The starting design is an antibody Fv modeled against an acyl carrier protein from Actinomycetes, with its heavy-chain loops and CDR-L3 resting on a helix and the neighboring loops.

Target sequence: MTTKTTIEARVKKIVAEKLELTREVNPLAEIIVDLGADDLTMAEIIAALEEEFSLEIPEGDAKRIRTTNDAITYVEMRVPR

Starting design: VH: EVQLVQSGAEVKKPGSSVKVSCKASGGTFRNHLVSWVRQAPGQGLEWMGVIAFSLGLANYAQKFQGRVTITADESTSTAYMELSSLRSEDTAVYYCARNMYGSTSLIFEYWGQGTLVTVSS VL: NFMLTQPHSVSESPGKTVTISCTRSSGSIGDNTVQWYQQRPGSAPTTVIYENDKRPSGVPDRFSGSIDSSSNSASLTISGLKTEDEADYYCQSSVSSPKAAVFGGGTKLTVL

Computed backbone of the complex, before any changes:
């Protein structure tokens, strides 16, 4: 099992790419407050998660996703096998 | 020191519901999953479900789907498990447990003391 | 989901070594980490092994865990058995997506 194939690795990659980060994302950092995303970048992250995992993320759920760890947890709870 | 303190023992009639609470002290549930596990007398551990505390999103074991509801209250650092349509075979000790942060696996890091629920007519 | 099968009971003398097996019914034992919990009568479980072979602080090094892909199983090994080790032992693994846990049926360890 490699980190590149895990849900965790795939979510971290999306967040890092949308934020143009060059190092591994601290999953407890708040995406807007700590990592400097604006609302547009957050919307792009949510849309990328929807595409990557074939999910629909309702706006009520999306607003609860504040950290990369929140996003990882959300996908892990929602993605069927 | 993280401690999980559960509500007290309950005696219930068949067909009723029970709601057990689990409060964290000396720590937080914020970035954690919280699981509920039960154990009937003389029997093994049985996982019932888990909630992502900050997201309010829960998954349940198929056996309990439709009868169990797991919720979270961030303001009081408390998780709840409600089991409805109680039967005598629901007599068990009910445990909450905080799952370890940062794992793709559910690792049960801290356990509550357990709550005995007795279902009898 | 898969099942985890443990022997119902094992026994061994003080000072000896016991191994408790945990066999996964489908999929690979290596797909998710295996945990082991000790439960004494009247008490909540406590973790003795997590992530296959790691010990929490305070757990003696005579407790060890391992994985065997050829038998699709995990093992808890307790060396230098003490009477205080007499307890029920549960293995546990997970499903990653959607998140769920699976417990073995438990093994009663008797130290004679």
């Amino acid at each position: 099992m490699t980190t590149k194939t895990t849900i965790e690795a795939r979510v971290k990659k999306i967040v890092a790419e949308k934020l143009e980060l060059t190092r591994e994302v601290n999953p407890l950092a708040e995406i807007i407050v700590d990592l400097g995303a604006d609302d547009l970048t957050m919307a792009e992250i949510i849309a990328a998660l929807e595409e990557e995992f074939s999910l629909e993320i309702p706006e009520g759920d999306a607003k609860r996703i504040r950290t990369t760890n929140d996003a990882i947890t959300y996908v892990e709870m929602r993605v069927p096998r | 020191e993280v401690q999980l303190v559960q509500s007290g023992a309950e005696v219930k009639k068949p067909g009723s519901s029970v709601k057990v609470s689990c409060k964290a002290s000396g720590g937080t549930f914020r970035n954690h999953l919280v699981s509920w596990v039960r154990q009937a007398p003389g029997q093994g551990l049985e996982w019932m479900g888990v909630i992502a505390f900050s997201l309010g999103l829960a998954n349940y074991a198929q056996k309990f789907q439709g009868r169990v509801t797991i919720t979270a209250d961030e303001s009081t650092s408390t998780a709840y498990m409600e089991l409805s349509s109680l039967r005598s075979e629901d007599t068990a000790v009910y445990y909450c447990a905080r799952n370890m942060y940062g794992s793709t696996s559910l690792i049960f890091e801290y356990w509550g003391q357990g709550t005995l629920v007795t279902v009898s007519s | 989901n898969f099942m985890l099968t443990q022997p119902h009971s094992v026994s061994e003398s003080p000072g000896k070594t016991v191994t408790i097996s945990c066999t996964r019914s489908s999929g690979s034992i290596g797909d998710n980490t295996v945990q082991w919990y000790q439960q004494r009568p009247g008490s909540a479980p406590t973790t003795v092994i997590y992530e296959n072979d790691k010990r929490p602080s305070g757990v003696p090094d005579r407790f060890s865990g391992s994985i065997d892909s050829s038998s699709n199983s995990a093992s808890l090994t307790i060396s230098g058995l003490k009477t205080e080790d007499e307890a029920d032992y549960y293995c546990q693994s997970s499903v990653s997506s959607p998140k769920a846990a699976v417990f073995g049926g438990g093994t009663k360890l008797t130290v004679l």

All structures and effects on binding are computed, and none has been tested experimentally. Antibody residues carry H: or L: for the heavy or light chain and are numbered sequentially along each; target residues have no prefix.

In CDR-H2, H:Leu55 lies against Arg64, Asp70, Thr73 and Tyr74, H:Leu57 covers Tyr74, Met77 and Arg78, and H:Asn59 hydrogen-bonds to the Met77 backbone. In CDR-L3, L:Ser97 bonds to the Val79 backbone, L:Pro98 rests on Pro80, and L:Lys99 forms a salt bridge with Glu76. H:Asn31 and H:Tyr101 meet Leu28.

## Design 1

With H:p.Asn31Leu, H:p.Val50Met, H:p.Ser54His and L:p.Pro98Phe, the antibody is predicted to bind much more weakly than the start. L:Phe98 reaches Thr73, Glu76 and Met77, and H:Met50 also meets Met77, but H:Leu31 leaves Leu28 and H:Leu57 loses Arg78. No individual mutation can be blamed.

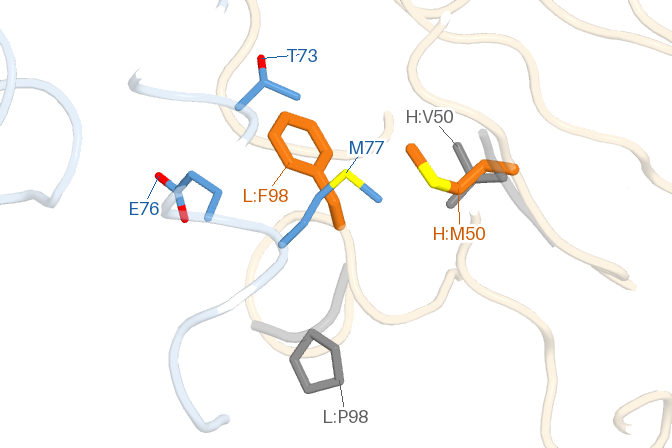
L:p.Pro98Phe and H:p.Val50Met near Thr73, Glu76 and Met77, with old side chains in gray (overlaid on the new pose), new ones in orange and target residues in blue. In every panel, a dashed line is a polar contact in that particular model; the text counts only contacts that most of the models share.

## Design 2

Combining H:p.Asn31Leu, H:p.Asn59Phe, L:p.Ser96Asp and L:p.Ser97Asn gives much weaker predicted binding. Phenylalanine cannot reproduce the hydrogen bond of H:Asn59, but without a reliable model of the complex this explanation is tentative.

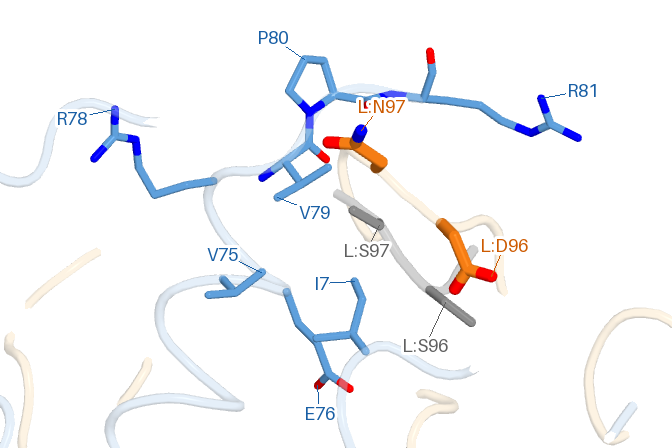
L:p.Ser97Asn and L:p.Ser96Asp, overlaid on the earlier pose near Glu76 and Val79.

## Design 3

H:p.Leu33Gly alone is predicted to make the antibody bind far more weakly. The leucine only grazes Thr73, yet without it the antibody cannot be placed reliably. It may support the shape of CDR-H1, which flexible glycine would loosen.

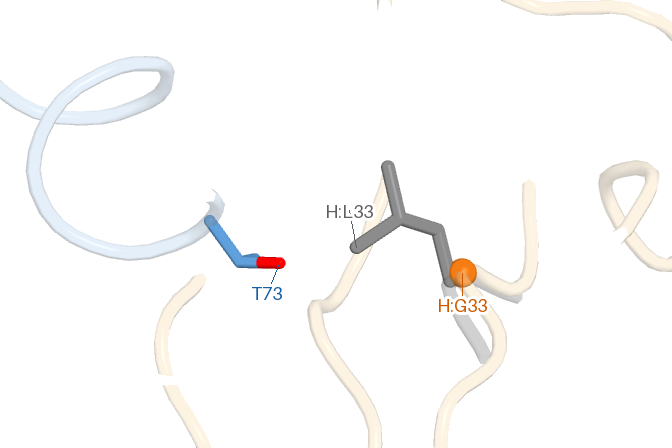
H:p.Leu33Gly beside Thr73.

## Design 4

A design carrying H:p.Arg30Ala, H:p.Ala58Trp, H:p.Tyr101Ile and H:p.Thr104Phe is predicted to bind much more weakly. Removing the positive charge near Arg66 should ease repulsion, but H:Ile101 scarcely reaches Leu28 and Asn69, where tyrosine packs, and H:Asn59 loses its packing against Met77.

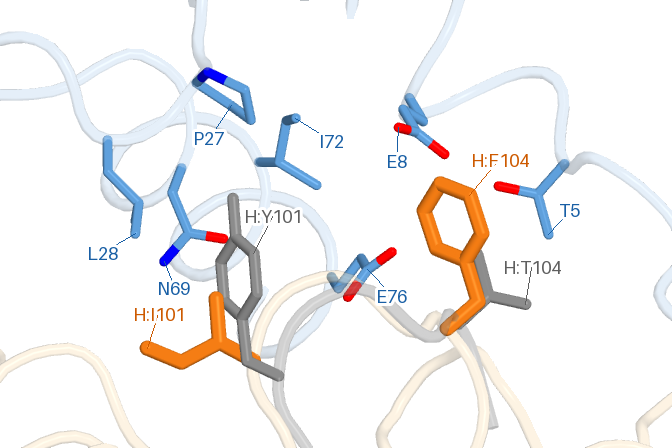
H:p.Thr104Phe and H:p.Tyr101Ile with Glu8, Leu28, Asn69 and Glu76.

## Design 5

After H:p.Val50Trp, the antibody is predicted to bind more weakly. The large ring presses on Met77, which valine hardly reaches, but H:Leu57 loses Arg78 and L:Ser97 loses its bond to Val79. The bulk may displace neighboring contacts.

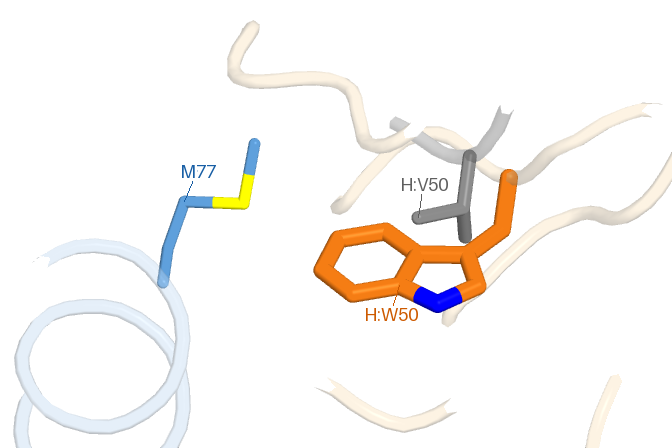
H:p.Val50Trp beside Met77.

## Design 6

With L:p.Pro98Tyr, the antibody is predicted to bind more tightly, making this the best design so far. Tyrosine trades Pro80 for Thr73, Glu76 and Met77, while H:Ser54 gains a backbone hydrogen bond to Arg64. Broader coverage of the helix may outweigh the loss of the L:Lys99 salt bridge and the bond to Val79.

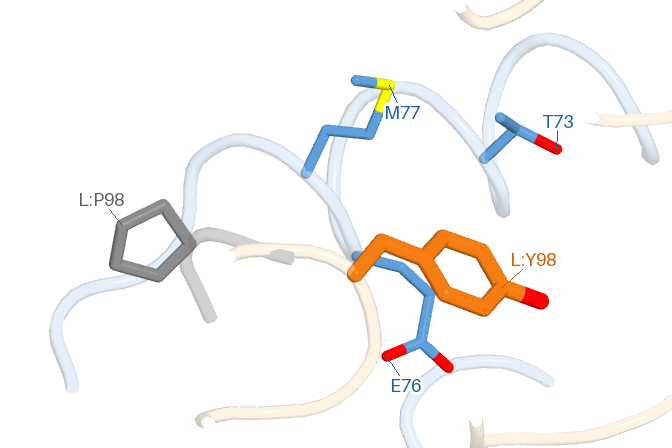
L:p.Pro98Tyr near Thr73, Glu76 and Met77, with the old binder overlaid on the new pose.

## Design 7

Adding H:p.Asn59Gln to design 6 weakens predicted binding. The longer amide keeps its contacts with Met77 but drops a hydrogen bond that asparagine makes to Arg78 in design 6. That loss need not be the cause.

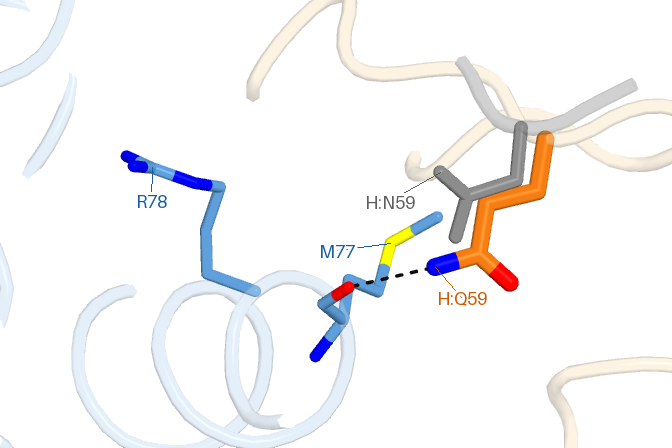
H:p.Asn59Gln with Met77 and Arg78.

## Design 8

H:p.Asn59Asp leaves predicted binding about unchanged and is not retained. Aspartate gives up the hydrogen bonds to Met77 and Arg78 yet fares better than glutamine, so contacts do not explain the order. Attraction to the positive Arg78 might compensate.

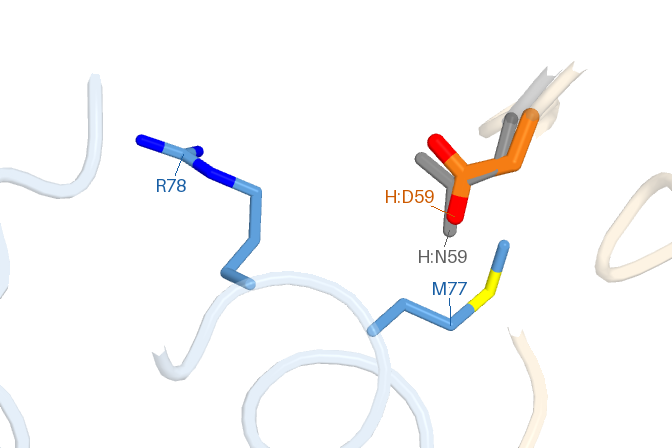
H:p.Asn59Asp with Met77 and Arg78.

## Design 9

The L:p.Tyr98Lys variant is predicted to bind more tightly than design 6 and becomes the best design so far. Where tyrosine spreads across the helix, lysine concentrates on Glu76 through packing, a salt bridge and a hydrogen bond between backbones. Pairing with this acidic residue plausibly explains the gain.

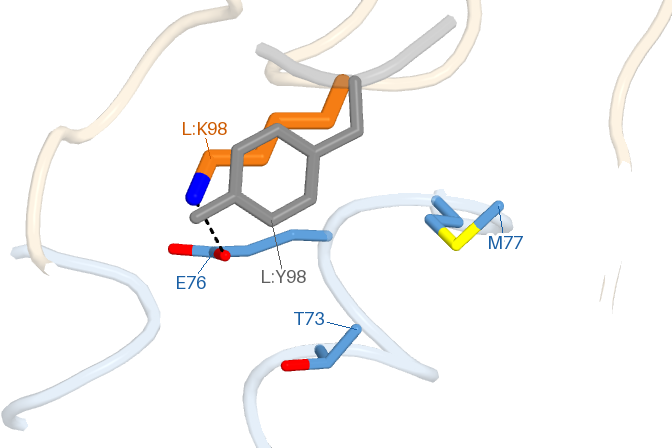
L:p.Tyr98Lys with Thr73, Glu76 and Met77.

## Design 10

Together, H:p.Ala52Gln, L:p.Ser96Val, L:p.Lys98Ala and L:p.Lys99His give far weaker predicted binding than design 9. No dependable pose emerges. Removing the lysines near Glu76 is one possible cause; crowding Met77, where the small H:Ala52 fits, is another.

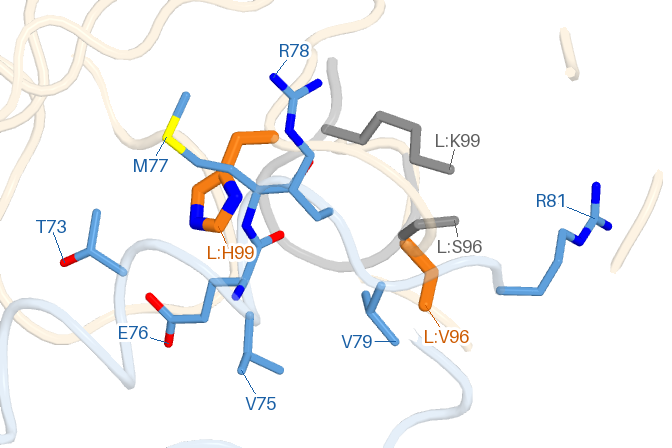
L:p.Lys99His and L:p.Ser96Val, overlaid on the earlier pose near Glu76, Met77 and Val79.

## Design 11

With H:p.Val50Ile, H:p.Ala58Gly, H:p.Tyr101His and L:p.Ser97Asp, the antibody is predicted to bind much more weakly. In a shifted pose, L:Asp97 reaches Thr6 and Ile7 but puts negative charge near Glu76, where serine packs. Repulsion may contribute, as may the lost bond from H:Ser54 to Asp70.

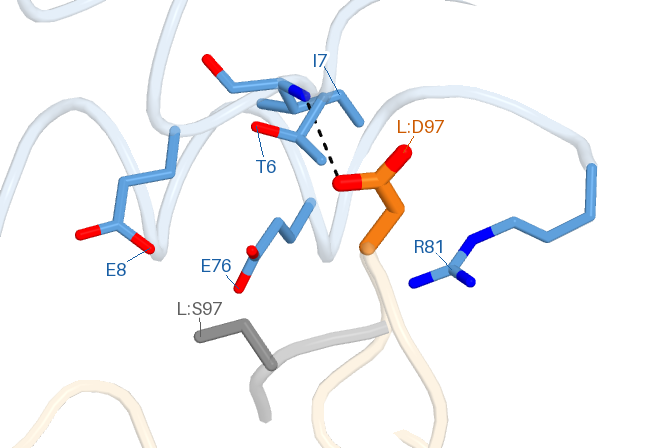
L:p.Ser97Asp near Thr6, Ile7 and Glu76, with the old binder overlaid on the new pose.

## Design 12

The combination of H:p.Met100Glu, H:p.Ile107Tyr, L:p.Ser94Asp and L:p.Lys98Pro is predicted to bind more weakly. Proline exchanges the Glu76 salt bridge for packing against Pro80 and Arg81, the antibody shifts, and H:Ser54 loses its bond to Asp70. The other mutated positions make no lasting target contact, so any effect of theirs is presumably indirect.

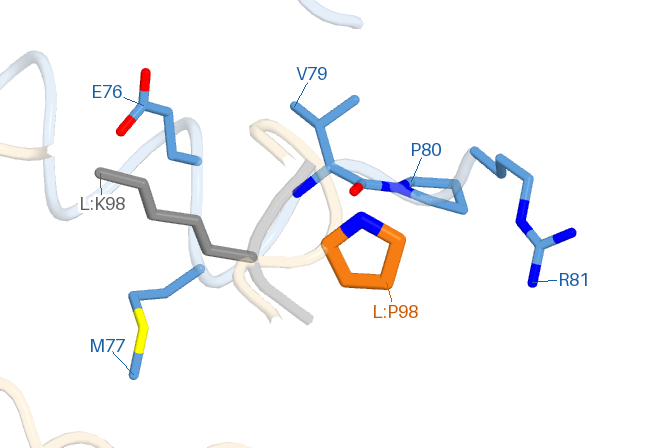
L:p.Lys98Pro with Glu76, Pro80 and Arg81.

## Design 13

Introducing H:p.Leu33Ile, H:p.Val50Tyr, H:p.Asn59Arg and L:p.Ser96Tyr greatly weakens predicted binding. H:Tyr50 gains packing against Met77, and L:Tyr96 lies on Pro80 and Arg81. However, hydrogen bonds to Asp70, Arg78 and the Pro80 backbone disappear, and the added bulk may be a poor substitute.

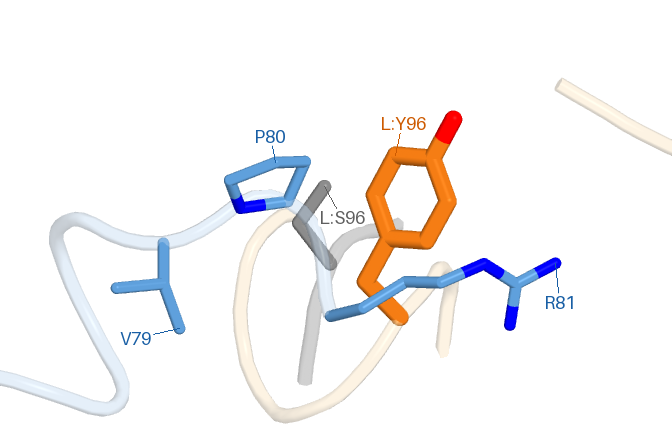
L:p.Ser96Tyr with Val79, Pro80 and Arg81.

## Design 14

With H:p.Ser54Asn, the antibody is predicted to bind about as tightly as design 9, which remains the best design so far. Asparagine preserves serine's hydrogen bond to Asp70, and its backbone adds a bond to Arg64 without evident benefit.

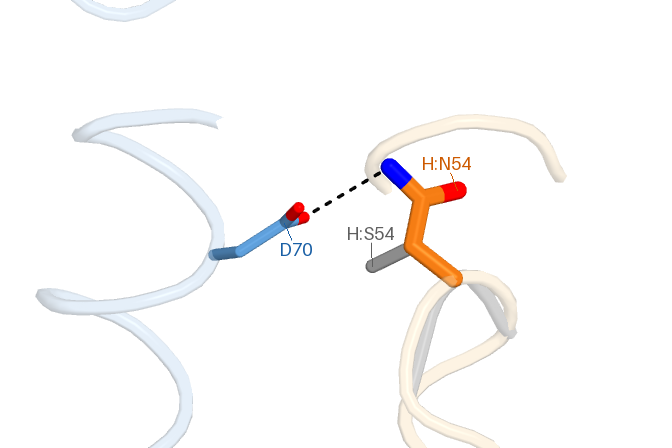
H:p.Ser54Asn beside Asp70.

## Design 15

H:p.Ala52Ser, H:p.Ala58Gly, H:p.Gly102Val and L:p.Ser97Thr yield a design predicted to bind far more weakly. The polar H:Ser52 loses alanine's packing against Met77, while L:Thr97 stays on Glu76. Such modest changes hardly explain the drop; adding and removing glycines may alter the loops.

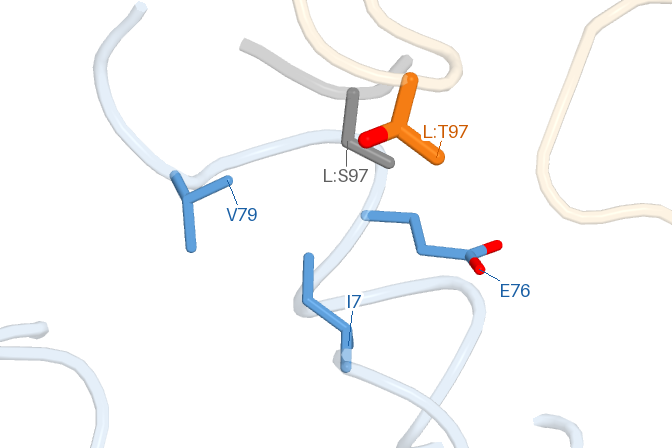
L:p.Ser97Thr with Ile7, Glu76 and Val79.

## Design 16

After H:p.Ala52Gly, H:p.Ser54Arg, H:p.Leu55Lys and L:p.Ser96Arg, predicted binding is much weaker. The new pose is uncertain. In design 9, H:Leu55 nestles among Arg64, Ile65, Asp70, Thr73 and Tyr74, so lysine may disrupt nonpolar packing while adding positive charge near Arg64.

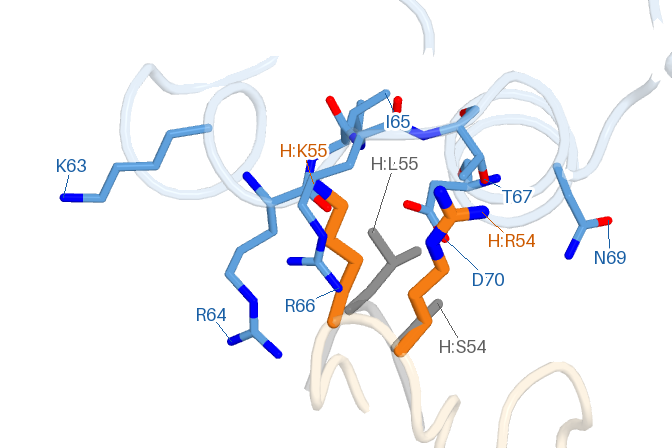
H:p.Leu55Lys and H:p.Ser54Arg, overlaid on the earlier pose near Arg64, Ile65 and Asp70.

## Design 17

A design with H:p.Gly56Ile, H:p.Leu57Tyr, H:p.Ala58Thr and H:p.Thr104Arg is predicted to bind much more weakly. H:Ile56 meets Arg64, and H:Tyr57 keeps leucine's partners while bonding to Arg78. Yet H:Ser54 and H:Leu55 lose their hydrogen bonds to Asp70 and Arg64, respectively, perhaps because replacing glycine strains the turn.

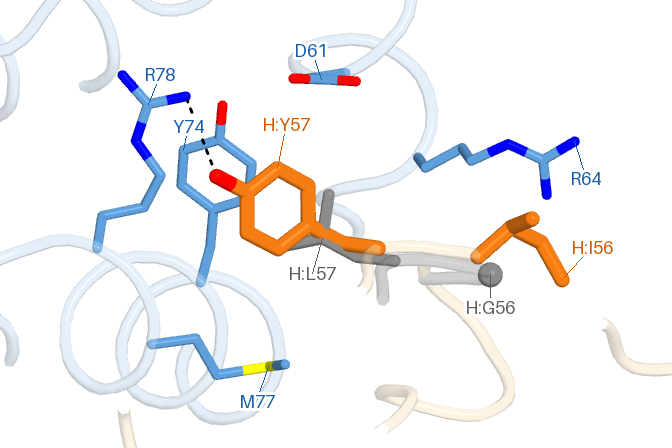
H:p.Leu57Tyr and H:p.Gly56Ile with Arg64, Tyr74, Met77 and Arg78.

## Design 18

With H:p.Ser54Asn, H:p.Tyr101Arg, L:p.Ser94Glu and L:p.Lys98Pro, the antibody is predicted to bind more tightly than design 9. H:Asn54 packs against Asp70 while bonding to it and Arg64, and H:Arg101 rests on Leu28, which tyrosine only brushes in design 9. The pose shifts, bringing H:Gly102 and H:Thr104 onto Asn69, although H:Leu33 and H:Ala52 lose their packing against Met77.

L:Glu94 makes no stable target contact. L:Pro98 turns to Pro80 and Arg81, while L:Lys99 supplies the Glu76 salt bridge, which may make L:Lys98 dispensable. The gain cannot be assigned to any one mutation.

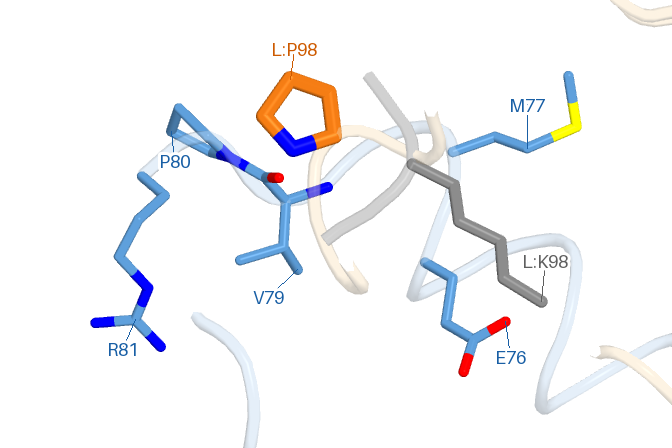
L:p.Lys98Pro with Glu76, Val79, Pro80 and Arg81.

## What the predictions favor

Design 18 is the best overall and is predicted to bind much more tightly than the start. It differs by H:Asn54, H:Arg101 and L:Glu94, with L:Pro98 restored.

Final sequence: VH: EVQLVQSGAEVKKPGSSVKVSCKASGGTFRNHLVSWVRQAPGQGLEWMGVIAFNLGLANYAQKFQGRVTITADESTSTAYMELSSLRSEDTAVYYCARNMRGSTSLIFEYWGQGTLVTVSS VL: NFMLTQPHSVSESPGKTVTISCTRSSGSIGDNTVQWYQQRPGSAPTTVIYENDKRPSGVPDRFSGSIDSSSNSASLTISGLKTEDEADYYCQSEVSSPKAAVFGGGTKLTVL

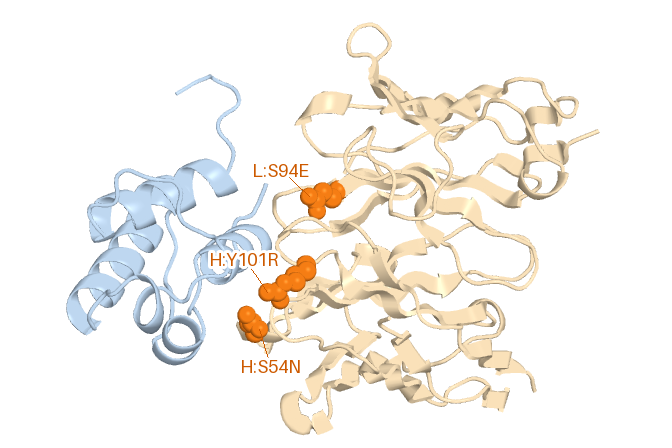
The final complex, with the target in pale blue, the binder in pale orange and side chains that differ from the start as orange spheres.

The predictions favor a binder that covers the helix from Asn69 to Met77. H:Leu55 and H:Leu57 provide nonpolar packing around Thr73, Tyr74 and Met77, flanked by compact polar residues: serine or asparagine at H:54 for Asp70, and asparagine or aspartate at H:59. CDR-L3 does best with a lysine paired to Glu76, from either L:98 or L:99. In the best design, CDR-H3 extends the interface over Leu28, Asn69 and Ile72.

Single mutations argue against glycine at H:33, tryptophan at H:50 and glutamine at H:59. Less certain evidence, from combinations, disfavors other enlargements at H:50, positive charge at H:55, bulk in place of H:Gly56 or H:Gly102, and an acidic residue at L:97 beside Glu76. New packing often accompanies weaker predicted binding, so each added contact must be weighed against those lost elsewhere.